Q: What surface does this minibinder cover on its target, a probable signal peptide protein from Ralstonia?

The target is: MKLYAFHRAGRIALIAGSLLAIGQSASSYAAASAPVVPEGYVYRDQLVANASAHCVSIDFKLLSGKTETRHFVDDSYVVLEAKNLGVHYKTANVTFYKSDTQCSGEVLKTKPDVDVSGRFIVFSTSDAS

The starting binder is: MLELLSEELKKKIRDKAEEKGVLKTEEERAYLEVLFDKERANDIVKKLIDDMIAEGMTEDEAVDYLIEFVQ

The predicted pose of the binder on its target:
Amino acid sequence: MKLYAFHRAGRIALIAGSLLAIGQSASSYAAASAPVVPEGYVYRDQLVANASAHCVSIDFKLLSGKTETRHFVDDSYVVLEAKNLGVHYKTANVTFYKSDTQCSGEVLKTKPDVDVSGRFIVFSTSDAS
Amino acid sequence: MLELLSEELKKKIRDKAEEKGVLKTEEERAYLEVLFDKERANDIVKKLIDDMIAEGMTEDEAVDYLIEFVQ
């Protein structure tokens, strides 16, 4: 198996590791120096599925005060690894673009304070309407 | 091209989620059914399961992994 396939959106490397032991992928979440997670913040691997017909941008509010923006093209899923995203606040600003593949150009809608604390975050066409 | 979850696979997901106690409210149960009924979201869930099977997981293992995200 090529390394490229294991790094595609972060999902494959985690899944391939679990074939040998139940919960093997969960051990990568329990890094030796887990961060402090204050009330209202999350630190966990999350799955984002974008079925909205639009490119979706999430502006995560990191504990550091920095904004971390992630883009999700329509008709895709991405595993967001906690170690790569960091500790973030439970809500975020979400932007829907008119384009289905480019999170740039004409903005269709921006939603403030969208709940992004769940392990599974799904955008549907009703979210963009 | 949309590839959708079979009725058999939907049933397995529902049954496992109930067995593991991850569906605690009627809102959570309704959310799962919305995922199944919205063809575009259903298609993405199918892709995720198919990718896990292609990497060597059994269908049961793939469903178990998905259920960890349904909460």

A: It covers several strands and their adjoining loops. Target L47, A49, Y77, F120 and V122 form a largely nonpolar patch, with charged D74, D75 and R119 alongside. All structures and binding effects here are inferred by computation rather than observed.

Q: Would the binder mutant F69->R be expected to bind more weakly than the starting design, or more strongly?

A: More weakly, most likely. F69, in binder helix 4, rests against target D45, Q46, L47, R119 and F120, and shares a backbone hydrogen bond with that F120. The mutant has no reliable pose, probably because a charged group replaces a ring beside nonpolar side chains.

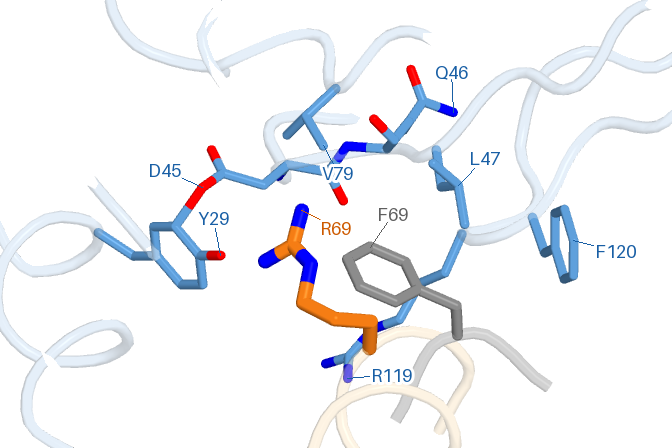
F69->R overlaid on the earlier pose near target L47, R119 and F120, with the old side chain gray, the new one orange and target residues blue. Throughout, dashed lines are the polar contacts of just the one model drawn; the text counts only contacts that most of the models share.

Q: Does F69->V with V70->I give better predicted affinity?

A: No, poorer, and the binder's placement becomes uncertain. Valine probably cannot span the surface that binder F69 covers, while binder V70 only grazes target F120 to begin with. The two effects cannot be separated here.

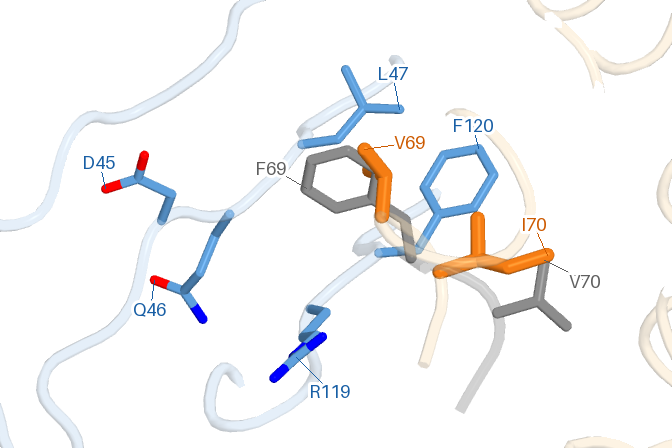
F69->V and V70->I overlaid on the earlier pose, beside target L47, R119 and F120.

Q: Tell me plainly whether Y65->F helps or harms modelled binding.

A: Neither, really, so it is not kept. Y65, in binder helix 4, just brushes target V79, whereas phenylalanine lies against target I15. The hydroxyl appears dispensable.

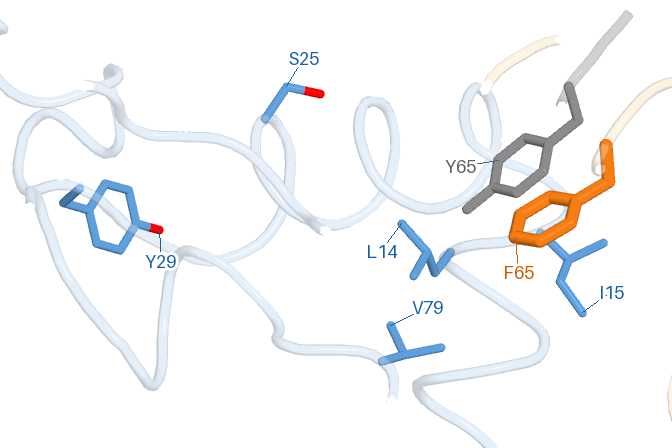
Y65->F with target L14, I15 and V79.

Q: Should I prioritize F69->M when choosing which binders to make?

A: No, predicted binding falls, and no dependable pose emerges. Methionine is nonpolar, but its flexible chain seems a poor substitute for a flat ring against target L47 and F120.

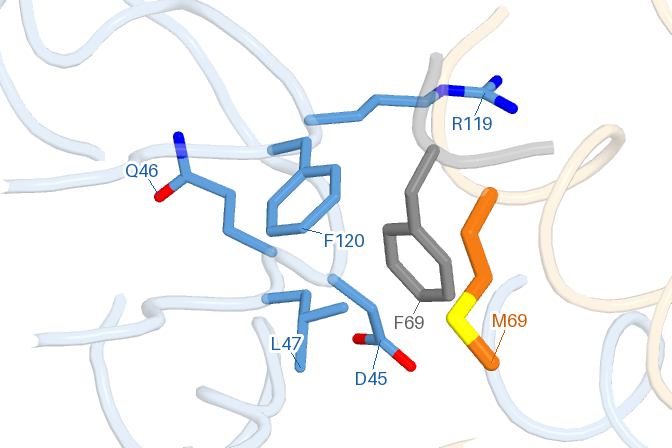
F69->M overlaid on the earlier pose, beside target Q46, L47 and F120.

Q: Would R40->K be predicted to bind more weakly or more strongly?

A: More weakly. R40, in binder helix 3, lies against target A51, hydrogen-bonds to its backbone and forms a salt bridge with target D74. Lysine keeps the charge, yet the pose is uncertain. Arginine's branched tip may be needed to serve both partners.

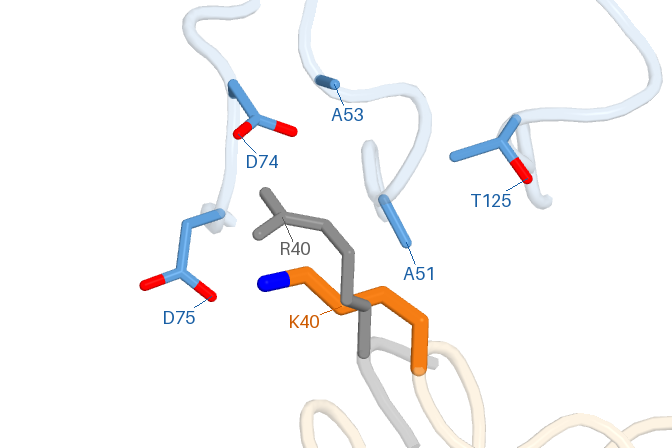
R40->K with target A51, D74 and D75.

Q: Does Y65->L improve the computed affinity?

A: No, it is poorer, with no trustworthy pose. Since phenylalanine is tolerated, an aromatic ring may matter here, though binder Y65's faint contact with target V79 does not explain the loss.

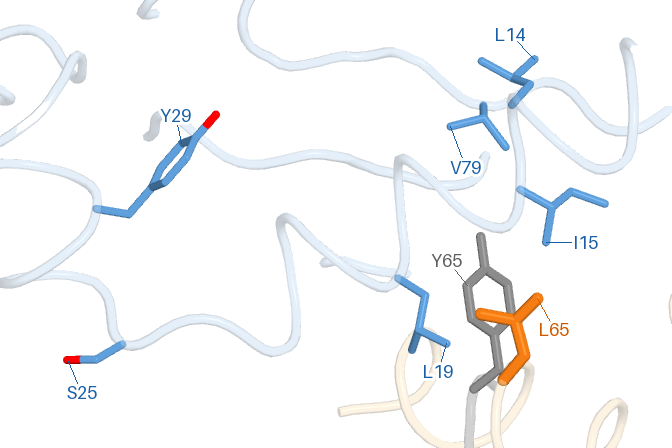
Y65->L with target L14, I15 and V79.

Q: Does Y31->F help or harm binding in the predictions?

A: It helps greatly, and this mutant replaces the start as the running best. Y31, in binder helix 2, contacts target V122; phenylalanine reaches target F120 as well. Removing the hydroxyl plausibly lets the ring settle on this nonpolar surface without burying a polar group. Binder D51 also gains a salt bridge with target R8.

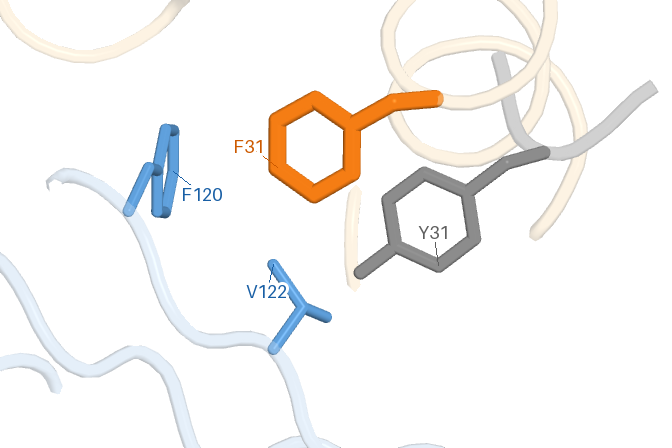
Y31->F with target F120 and V122.

Q: Should I prioritize adding R40->I?

A: No, expected binding falls sharply, and the mutant cannot be placed reliably. Isoleucine's side chain can supply neither the salt bridge to target D74 nor a hydrogen bond to target A51, which likely explains the cost.

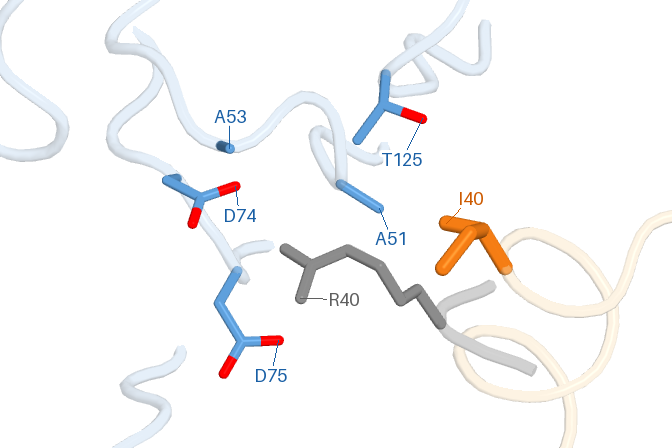
R40->I with target A51, A53 and D74.

Q: Would E55->D be expected to bind more weakly than the running best, or more strongly?

A: Probably neither, so glutamate stays. The shorter acid in binder helix 3 trades contact with target F6 for target I12 as the pose shifts. Binder K47 gains a hydrogen bond to the backbone of target D75, while binder D51 loses its salt bridge to target R8. These changes may offset each other.

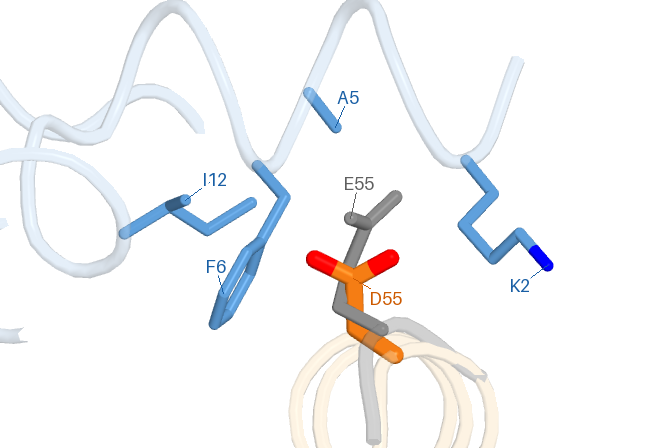
E55->D with target F6 and I12.

Q: Does A41->F with F69->Q give better predicted affinity?

A: No, far poorer, and there is no convincing pose. Binder A41 lightly touches target A51 and V122, so a large ring might crowd that spot, while polar glutamine gives up aromatic packing against target L47 and F120. Either mutation, or both, could be responsible.

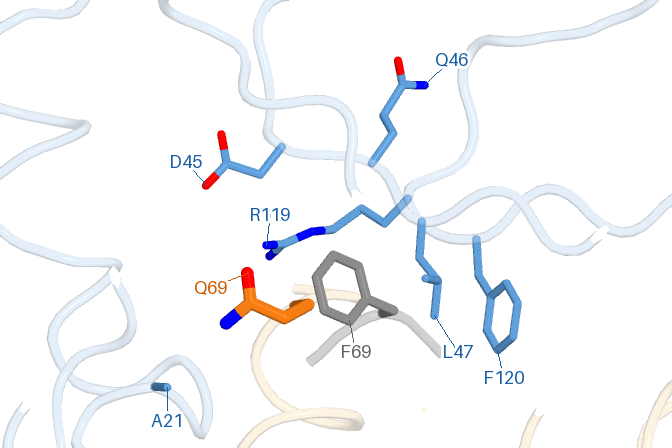
F69->Q overlaid on the earlier pose, beside target Q46, L47 and F120.

Q: Plainly, does R40->A with M52->K help or harm?

A: It harms predicted binding. Alanine only skims target A51, losing the hydrogen bond and the salt bridge to target D74, and lysine fails to keep binder M52's contact with target F6. In the shifted pose, binder F69 meets target V79 and binder Q71 gains a backbone hydrogen bond to target R119. However, binder E68 loses its backbone hydrogen bond to that arginine, binder F69 no longer leans on it, and binder D51 loses its bridge to target R8. Neither mutation can be blamed alone.

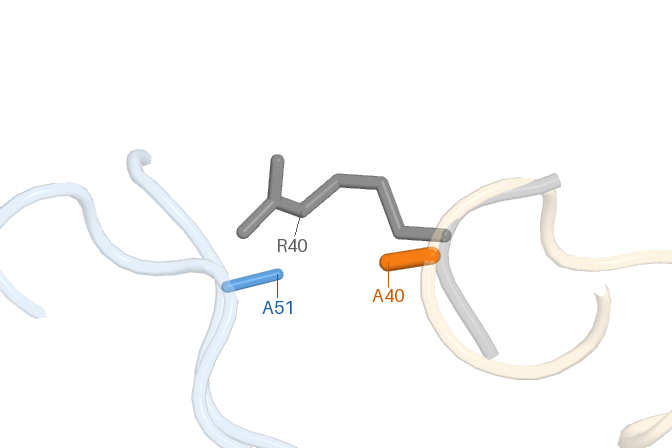
R40->A beside target A51, with the old binder overlaid on the new pose.

Q: Is F69->L one to prioritize?

A: No, computed binding drops steeply, and the pose is unresolved. Even leucine, bulky and nonpolar, seems unable to replace the ring against target L47 and F120. That suggests shape matters as well as hydrophobicity.

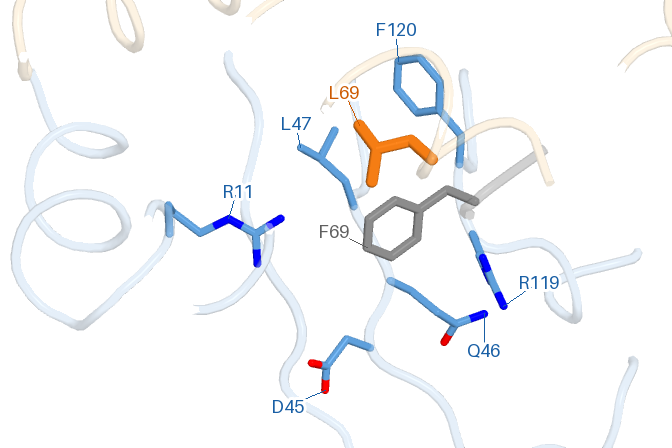
F69->L with target D45, Q46, L47, R119 and F120.

Q: Would V70->M make predicted binding weaker or stronger?

A: Much stronger, and it joins F31 in the running best. V70, near the end of binder helix 4, has no consistent target contact, whereas methionine reaches target F120, presumably thanks to its length. The binder shifts, bringing its F69 against target V79. The salt bridge from binder D51 to target R8 disappears, so it seems inessential.

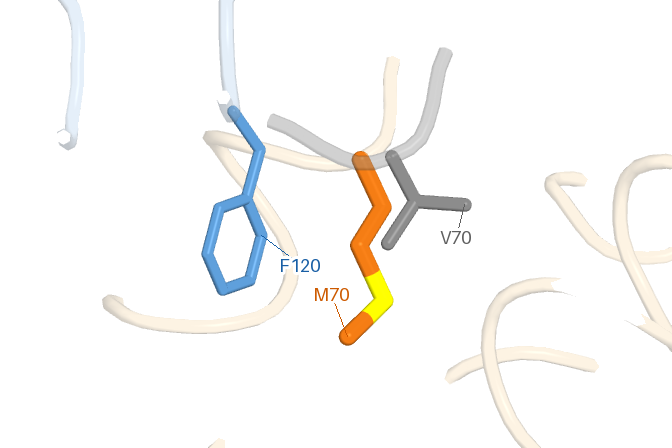
V70->M with target F120.

Q: Does V34->M with L48->F give better modelled affinity than the running best has?

A: Yes, and both mutations are carried forward. In binder helix 2, methionine reaches target V122, where valine has no lasting contact. In helix 3, phenylalanine covers target L47 and Y77, as leucine does. The pose also moves, bringing binder E28 against target F6, and binder F31 against target Y4 and F6. This pair alone cannot show which mutation matters.

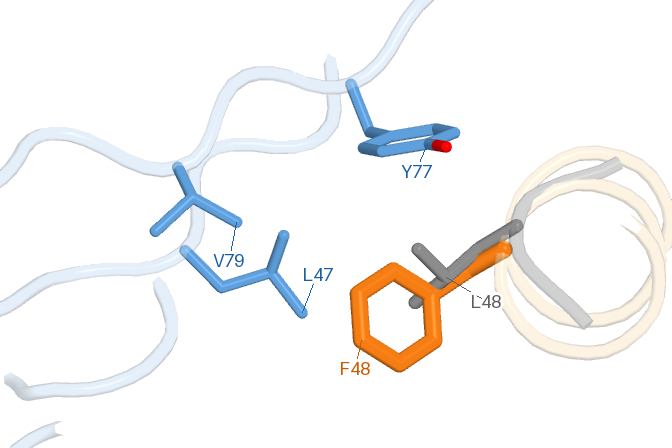
L48->F with target L47, Y77 and V79.

Q: Does the reversal F48->L help or harm?

A: Neither, really, in the predictions, so F48 stays. Leucine keeps contact with target Y77 but not L47, and a shift takes binder E28 off target F6 and binder F31 off target Y4 and F6. Those contacts appear dispensable, which points to binder M34 as the likelier source of the preceding gain.

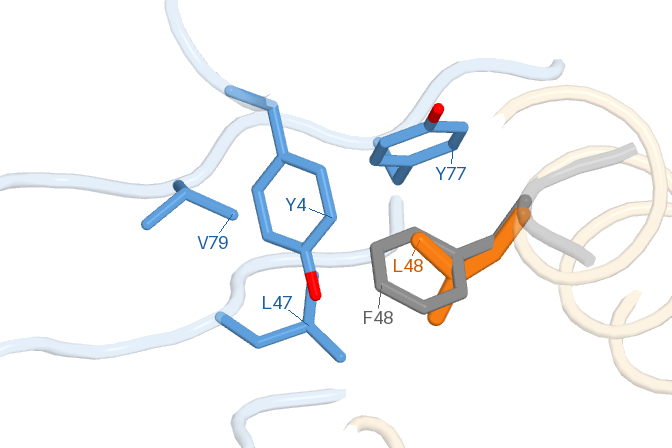
F48->L with target Y4, L47 and Y77.

Q: Should I give M34->W priority?

A: There is no particular reason to; expected binding is about the same, and methionine stays. With a shift in pose, tryptophan retains contact with target V122 and adds target S124. Once a side chain reaches that valine, extra bulk seems to offer little.

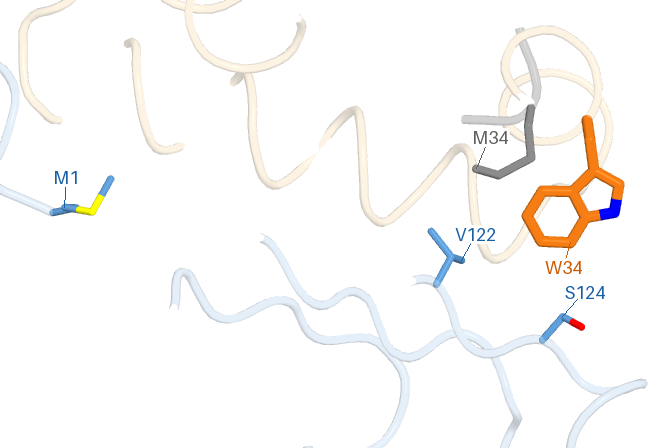
M34->W with target V122 and S124.

Q: Would F31->Y be predicted to bind more weakly than the running best, or more strongly?

A: More weakly. Binder F31 nestles against target Y4, F6, F120 and V122, whereas tyrosine merely grazes that valine. Binder L35 takes over from binder M34 against target V122. As in the earlier comparison at this position, the hydroxyl appears ill-suited to nonpolar surroundings.

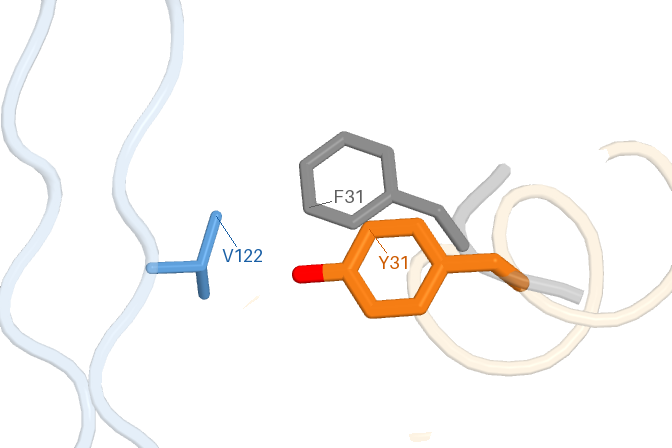
F31->Y beside target V122, with the old binder overlaid on the new pose.

Q: Which design comes out best overall?

A: The one carrying Y31->F, V34->M, L48->F and V70->M. It is predicted to bind far better than the start, and its interface is modelled with confidence.

Its sequence is: MLELLSEELKKKIRDKAEEKGVLKTEEERAFLEMLFDKERANDIVKKFIDDMIAEGMTEDEAVDYLIEFMQ

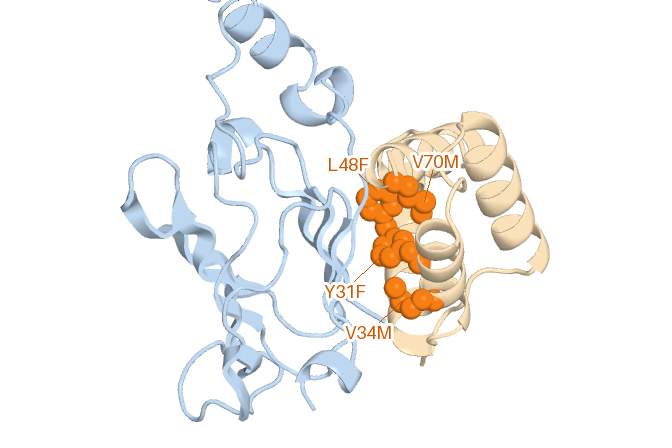
The whole final complex, with the target pale blue, the binder pale orange and side chains that differ from the start as orange spheres.

Q: What does this target want from a binder?

A: The predictions favor nonpolar coverage of target L47, F120 and V122. On the binder, that means phenylalanine at 69 and 31, methionine at 70, and probably a long side chain, methionine or tryptophan, at 34. They also favor arginine at binder position 40, engaging target D74 and the backbone of target A51.

Binder position 48 accepts leucine or phenylalanine, 55 either acid, and 65 tyrosine or phenylalanine. Binder I44 lies across target A49 and Y77, binder K47 pairs with target D75, and binder D51 hydrogen-bonds to target Y77, though no mutant tests these three.

The predictions argue against a hydroxyl on the binder's ring at 31, leucine at 65, a nonaromatic side chain at 69, and replacing its R40, even with lysine.